Side-chain replacements in a minibinder against a TetR/AcrR family regulator

The starting design is a 63-residue minibinder with two helices, the first of which lies across a largely helical surface of the target, a TetR/AcrR family transcriptional regulator from Bacillota. Nothing here was measured experimentally; the structures and binding effects are all computational predictions.

Target sequence: MPQDTRDKVVNALIELAEQNPEKSYFTFSEIAKQAGLSRQAIYKKHFSNVEDIIQYIRQTIMTPFLPLYESYEEGNGENPFCFFAKHMIPTLYDHRKWMKVLYTTAIDPFWSDYLSTFFTQWVVQNLEIDSKKLGIPKEMATEIVVRWINSLIEIWIIKEDPMPAEDFAKLFLNVISTPMDQFITPHSES

Starting binder sequence: GKYKRRVSRKFLLFLLELFQGILKFVKNAIESGDLSEEQVEKDKKEAAEAKRLIKKTKRKLAQ

A model of the two together, with the target as the first chain:
């Protein structure tokens, strides 16, 4: 089967970014050459600029979450962290190759912010944060939770061979359920 | 309680923008003339699902 032109363009950009991690911009000429396509095949029919290609990548990663979100909304009653670990983590794993390039190269410097927007909405939608227990403003507490989740995902995805989603899901649940002072201690025995 | 709606307006707007973007790229691809008959049919199914989700999201925003 012929490969979709959009897939060829995305794969070409991913390959270029992986080969040149510090470059934040590639021309349509560079992308077309890598893909074996004319610039006109890309420019006039699929994508108007490189930002369109980035938008398409982001949307492709996020689209599989939508049926999972719909299923959760229909009242499965599952603990939100358990739902995240069981269903969202495997979906992230499926796109691990593209996500690794987004995290480790300069091609989309706002990737982490984009993903944080989704997680912020998910956190606000599904969790009640007791900011008074933490002694900080609610907005700060929300940001801490979202950055914490993002950091765990990033650390996992950027490994040369990320552990399978089932194993990471268990690690995720253990880390979020364990107070930090139970696994971080001073060196001295005082 | 038991009637809790947890989908915020801000999240619905985020989802709406996402679904509208999907339609943008699928429309461009179908209009390109570069796709096989199988790829066009796959894209039409994706467009139909995105349209359904846009309608659902707009309905929730109107509530």
């Amino acid at each position: 089967m012929p490969q979709d032109t959009r897939d060829k363009v995305v794969n070409a950009l991913i390959e270029l970014a992986e080969q040149n991690p510090e470059k934040s911009y590639f021309t349509f000429s560079e992308i077309a050459k890598q893909a074996g396509l004319s610039r006109q095949a890309i420019y006039k029919k699929h994508f108007s600029n490189v930002e369109d290609i980035i938008q398409y990548i982001r949307q492709t990663i996020m689209t599989p979450f939508l049926p999972l979100y719909e299923s959760y909304e229909e009242g499965n009653g599952e603990n939100p962290f358990c739902f995240f670990a069981k269903h969202m983590i495997p979906t992230l794993y499926d796109h691990r190759k593209w996500m690794k390039v987004l995290y480790t190269t300069a091609i989309d410097p706002f990737w982490s912010d984009y993903l944080s927007t989704f997680f912020t909405q998910w956190v606000v939608q599904n969790l009640e944060i007791d900011s008074k227990k933490l002694g900080i403003p609610k907005e700060m507490a929300t940001e801490i939770v979202v950055r914490w989740i993002n950091s765990l995902i990033e650390i996992w995805i950027i490994k040369e061979d990320p552990m399978p989603a089932e194993d990471f899901a268990k690690l995720f649940l253990n880390v979020i359920s364990t107070p930090m002072d139970q696994f971080i201690t001073p060196h001295s025995e005082s | 309680g038991k009637y809790k709606r947890r989908v915020s307006r801000k999240f619905l707007l985020f989802l709406l923008e996402l679904f509208q973007g999907i339609l943008k790229f699928v429309k461009n691809a179908i209009e390109s003339g570069d796709l096989s008959e199988e790829q066009v049919e796959k894209d039409k199914k994706e467009a139909a699902e995105a349209k359904r989700l846009i309608k659902k999201t707009k309905r929730k925003l109107a509530q």

Near the beginning of that first helix, binder F11 and F14 sit against a patch made of target Y69, Y114, T117, F118 and Q121. In the middle, binder L18, F19 and I22 cover target Q59, M62, T63 and L66, and farther along binder F25 rests among target F47, D52, Q55, Y56 and Q59. The second helix adds salt bridges to target R6, E70 and E73. Each variant is made from, and compared with, the best design so far, which I call the parent sequence.

The complex between the target and the F11S, F14Q variant is predicted to be far weaker than that of the parent sequence. In the parent, binder F11 lies against target Y69, F118 and Q121, and binder F14 against target Y114, T117 and F118. The variant cannot be placed reliably. Trading two rings for polar groups probably removes much hydrophobic burial, though the pair does not tell us which ring matters more.

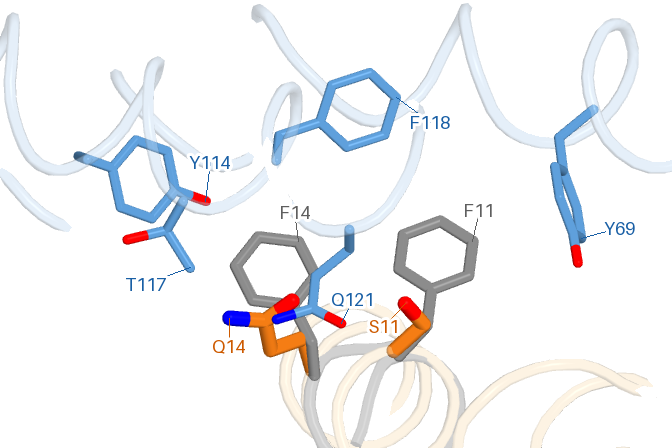
Binder F11S and F14Q laid onto the parent's pose, with old side chains gray, new ones orange, and target Y69, Y114, T117, F118 and Q121 blue. The close-ups each come from a single predicted structure, whose polar contacts are dashed; some don't hold up in repeat predictions, and the text doesn't count them.

With F11Q alone in place, the binder is expected to fall far short of the parent sequence. Again there is no trustworthy pose, so losing this one ring is enough to unsettle the model. An amide is presumably a poor partner for the aromatic surfaces of target Y69 and F118.

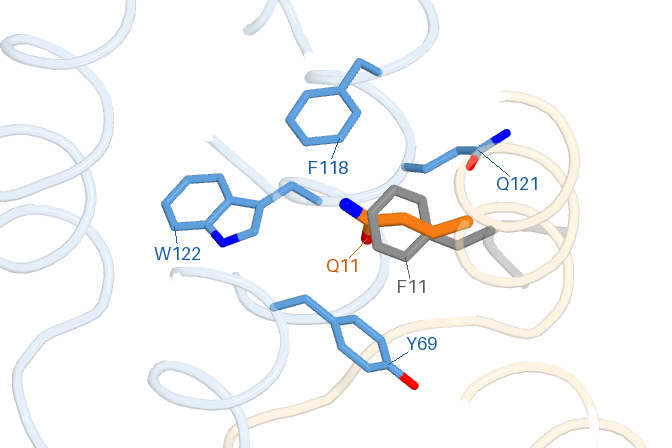
Binder F11Q beside target Y69, F118, Q121 and W122.

The binder with R6K and N28E is predicted to underperform the parent sequence. Binder R6 has a backbone hydrogen bond with target Q125, and binder N28 only grazes target K45 and H46. The variant's position is uncertain, and these modest contacts do not explain the loss or assign it to either replacement.

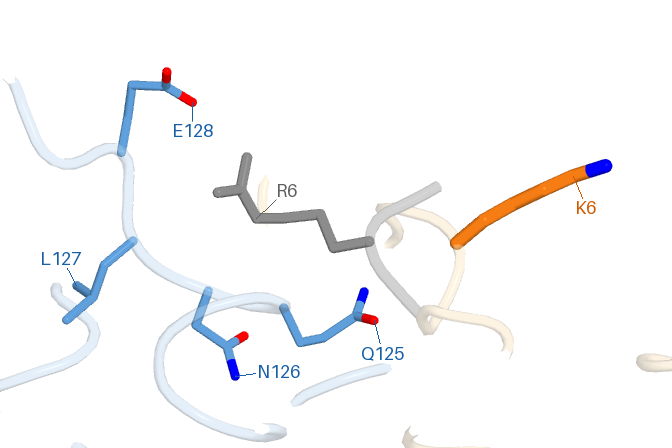
Binder R6K laid onto the parent's pose, near target Q125, N126, L127 and E128.

The modelled complex with the A29Q variant is much less tight than the parent's. Binder A29 sets its methyl group against target R6, whereas the glutamine variant finds no dependable pose. I suspect there is too little room here for a longer side chain.

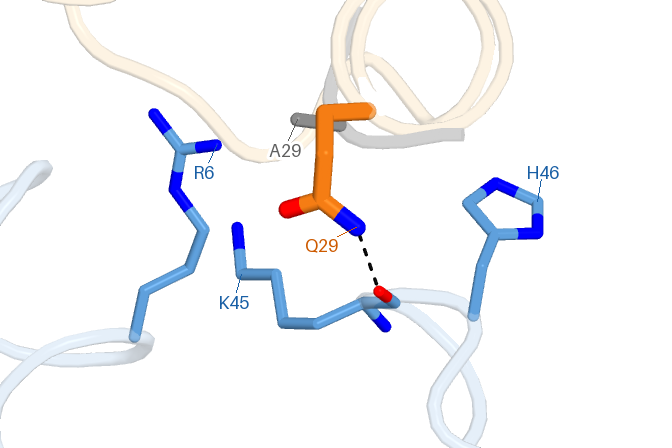
Binder A29Q with target R6, K45 and H46.

With R6Y and A29G in place, the binder is predicted to outperform the parent sequence by a wide margin, and both replacements are carried forward. The backbone hydrogen bond at binder position 6 moves from target Q125 to Q121, while G29 gives up the contact with target R6 and just brushes target H46. Binder N28 now lies against that histidine and hydrogen-bonds to its backbone, and binder K10 reaches target T117. An unfavorable approach of binder D43 to target D4 disappears, as do the links from binder S8 and K56 to target Q125 and E70, respectively. The helix seems to have reseated, perhaps because glycine makes room, but neither replacement can take the credit alone.

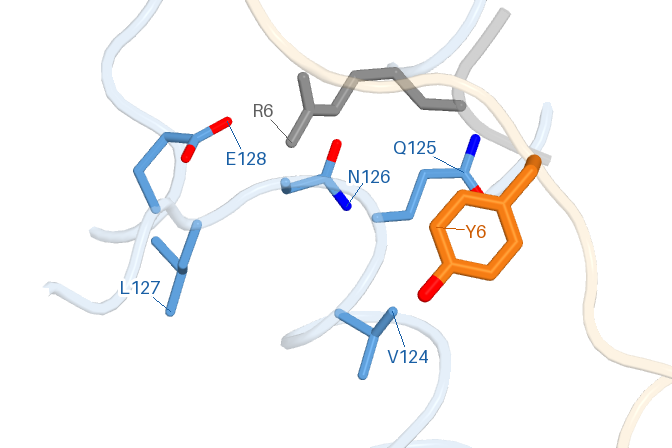
Binder R6Y alongside target residues V124 through E128.

The binder with Q39H is computed to underperform this new parent sequence. Binder Q39 hardly reaches target D4 and R6, while the histidine rests on D4 and hydrogen-bonds to it. The binder loop from D34 to S36 also gains contacts, and binder K10 leaves target T117. On contacts alone one might expect a gain, so they do not readily explain the result.

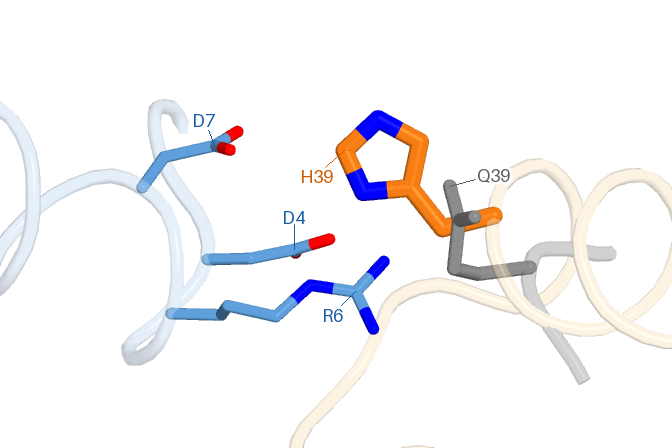
Binder Q39H near target D4, R6 and D7.

The complex with the F25I, S32H variant is predicted to be far looser than the parent's. Isoleucine keeps target F47 and Y56 but loses D52, Q55 and Q59. Binder H32 gains a hydrogen bond to the backbone of target K44, yet loses the serine's contact with target H46, and binder K24 and N28 lose their hydrogen bonds to target Q55 and H46. An underfilled site at position 25 is a likely cause, although S32H may contribute.

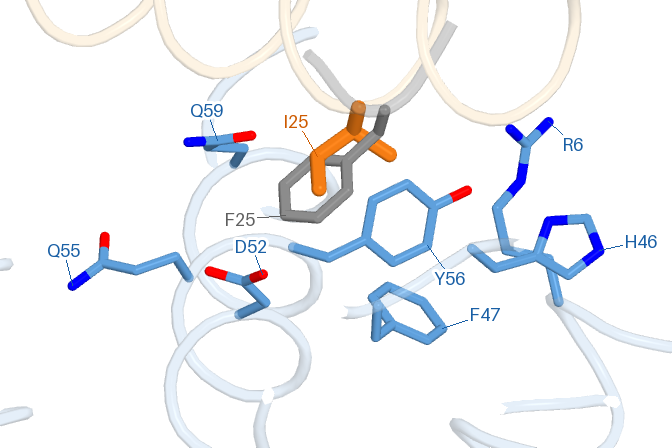
Binder F25I among target F47, D52, Q55, Y56 and Q59.

With K4Y and D34S in place, the binder is expected to do far worse than the parent sequence. Binder K4 makes only glancing contact with target Q125, but binder D34 hydrogen-bonds to target T5 and H46. A short, neutral serine might fail to bridge those two, though with two replacements and no reliable pose this remains a guess.

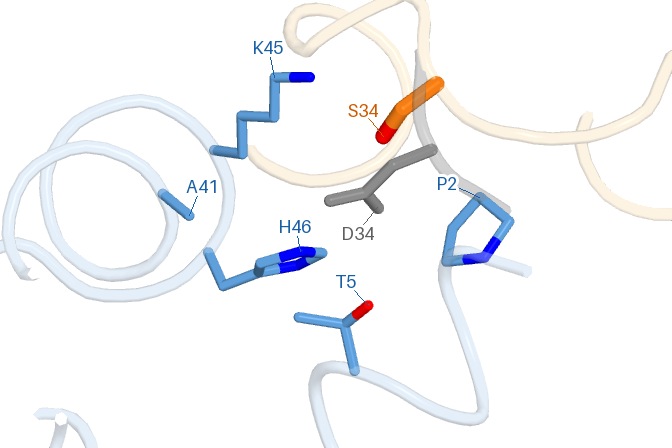
Binder D34S with target P2, T5, A41, K45 and H46.

The binder with V26A is predicted to outbind the parent sequence, and the replacement is kept. Both valine and alanine only skim target R6, so the visible changes are elsewhere: binder F25 gains a backbone hydrogen bond with that arginine, and binder D34 settles against target H46. Alanine is smaller and a better helix former than β-branched valine, and either property could help this stretch sit well.

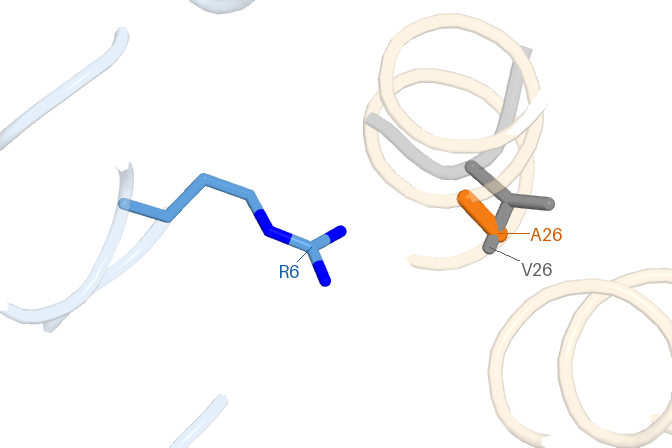
Binder V26A next to target R6.

The computed complex with the Q39Y, D43W variant is far weaker than that of the parent sequence, which now includes A26. Binder Y39 leans on target D4 and binder W43 on target R6, but the salt bridge from D43 to that arginine is gone. Binder D34 also trades its hydrogen bond to target T5 and its packing against H46 for a salt bridge to target K45. Aromatic bulk seems a poor exchange for charge pairing on this polar edge, though the two effects cannot be separated.

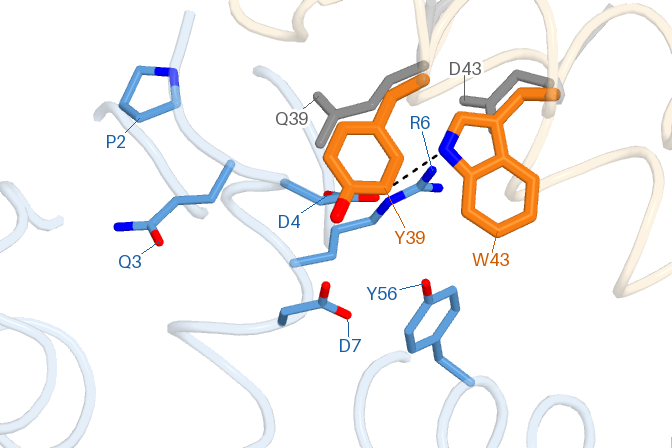
Binder Q39Y and D43W near target D4, R6, D7 and Y56.

With F19Y in place, the binder roughly matches the parent sequence in predicted binding, and F19 stays. Either ring lies against target L66, and the hydroxyl finds no hydrogen-bond partner on the target. Binder N28 loses its packing against target H46 at no evident cost.

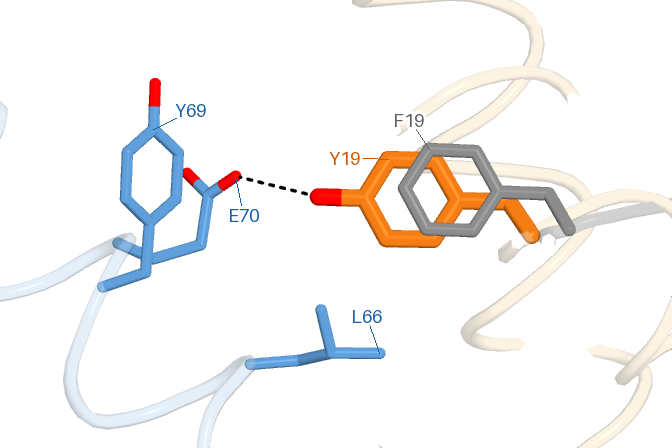
Binder F19Y beside target L66, Y69 and E70.

The binder with F25L is predicted to underperform the parent sequence by a large margin. Leucine keeps the backbone hydrogen bond with target R6 and, like isoleucine, touches target F47 and Y56 while losing D52, Q55 and Q59. Binder K24 again loses its hydrogen bond to target Q55. This variant isolates position 25, and it suggests that hydrophobicity is not enough: the site seems to need the reach and flat face of the ring.

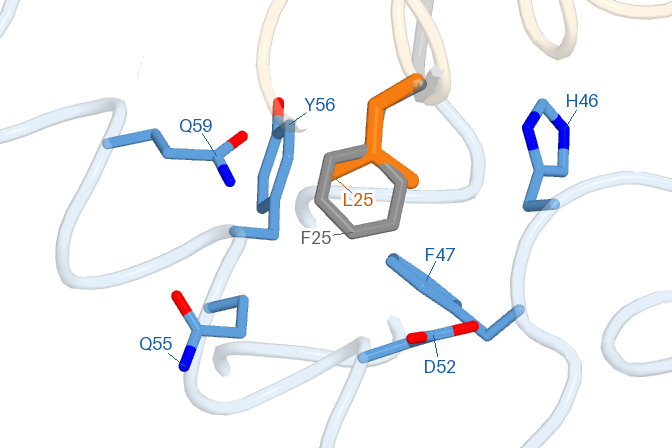
Binder F25L among target H46, F47, D52, Q55, Y56 and Q59.

The complex with the N28Y variant is modelled as about as tight as the parent's, so N28 is retained. Tyrosine stays against target H46 but gives up the hydrogen bond to its backbone, while binder S8 gains a backbone hydrogen bond with target Q121. Either the changes offset one another or the asparagine's bond is worth little.

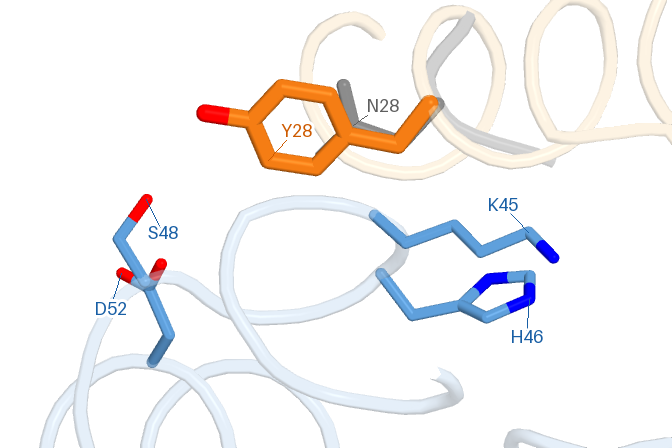
Binder N28Y with target K45, H46, S48 and D52.

With N28Q and Q39R in place, the binder is expected to underperform the parent sequence. Binder Q28 also touches target H46 without bonding to its backbone. Binder R39 forms salt bridges to target D4 and D7 and a hydrogen bond to target Y56, but comes close to the positive charge of target R6. Repulsion and the cost of desolvating these charges may outweigh the new pairs, though N28Q could share the blame.

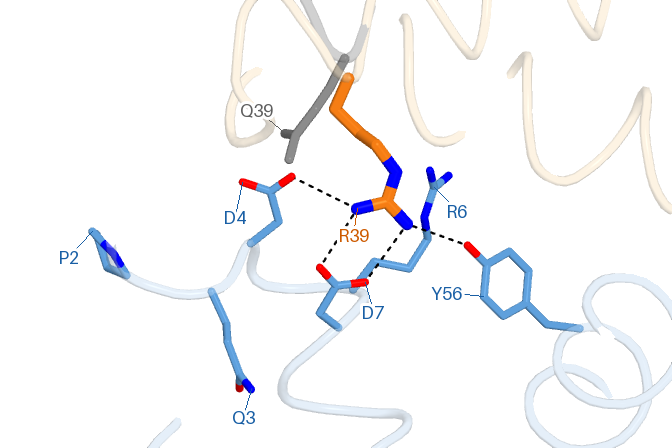
Binder Q39R near target D4, R6, D7 and Y56.

The binder with F25V and S32Y falls far below the parent sequence in predicted binding. Valine reaches only target R6 and Y56, and binder Y32 lies against target K45 where the serine met H46. Binder I22 and K24 lose their hydrogen bonds with target Q59 and Q55, and new salt bridges from the second helix to target E70 and E73 do not compensate. The tyrosine's part is unknown, but the result fits the other aliphatic replacements of F25.

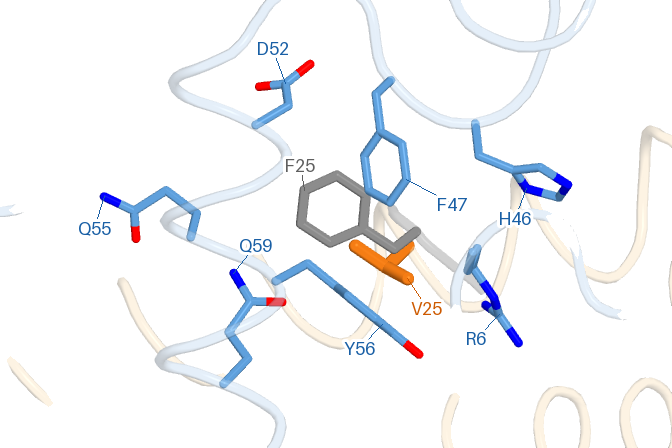
Binder F25V with target R6, F47, D52, Q55, Y56 and Q59.

The complex between the target and the F14W variant is predicted to be tighter than that of the parent sequence, and the replacement is kept. Tryptophan holds the phenylalanine's contacts with target Y114, T117 and F118, extends to target M62, and hydrogen-bonds to the backbone of Y114. Binder S8 also gains a backbone hydrogen bond with target Q121. The indole probably suits this patch because it offers both a larger surface and an NH donor.

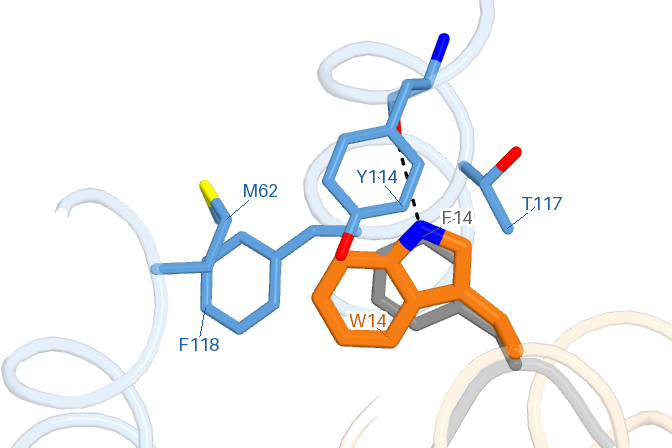
Binder F14W against target M62, Y114, T117 and F118.

The best design overall therefore carries R6Y, F14W, V26A and A29G. It is predicted to bind far better than the starting design, and its interface is modelled with confidence.

Final binder sequence: GKYKRYVSRKFLLWLLELFQGILKFAKNGIESGDLSEEQVEKDKKEAAEAKRLIKKTKRKLAQ

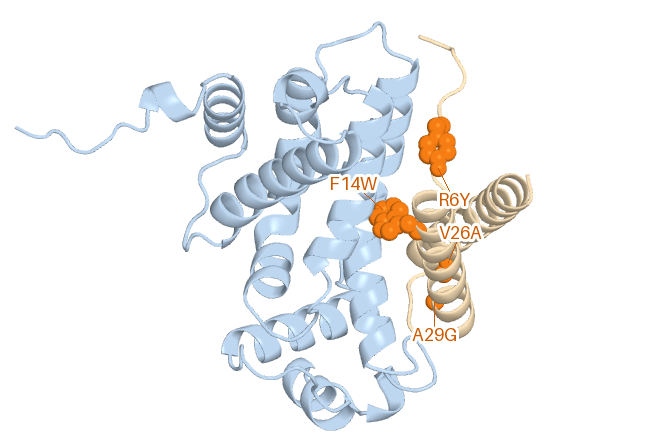
The whole final complex, with the target pale blue, the binder pale orange and the side chains that differ from the start as orange spheres.

What the predictions favor against this target is a helix with three aromatic anchors: phenylalanine at binder position 11 against target Y69 and F118, tryptophan at 14 against target M62 and Y114, and phenylalanine at 25 across target F47, D52, Q55, Y56 and Q59. Between them, binder L18 and either phenylalanine or tyrosine at 19 cover target L66. They also favor small residues just beyond binder F25, namely alanine at 26 and glycine at 29, the latter tested only together with tyrosine at 6. At the polar edge, the favored design keeps binder D34 for target T5 and H46 and binder D43 for target R6, although neither aspartate was replaced on its own.

The predictions argue against a polar side chain at binder position 11, an aliphatic one at 25 and glutamine at 29. They give no support to enlarging binder Q39 either, since every variant that does so gains contacts around target D4 and is still expected to bind less well.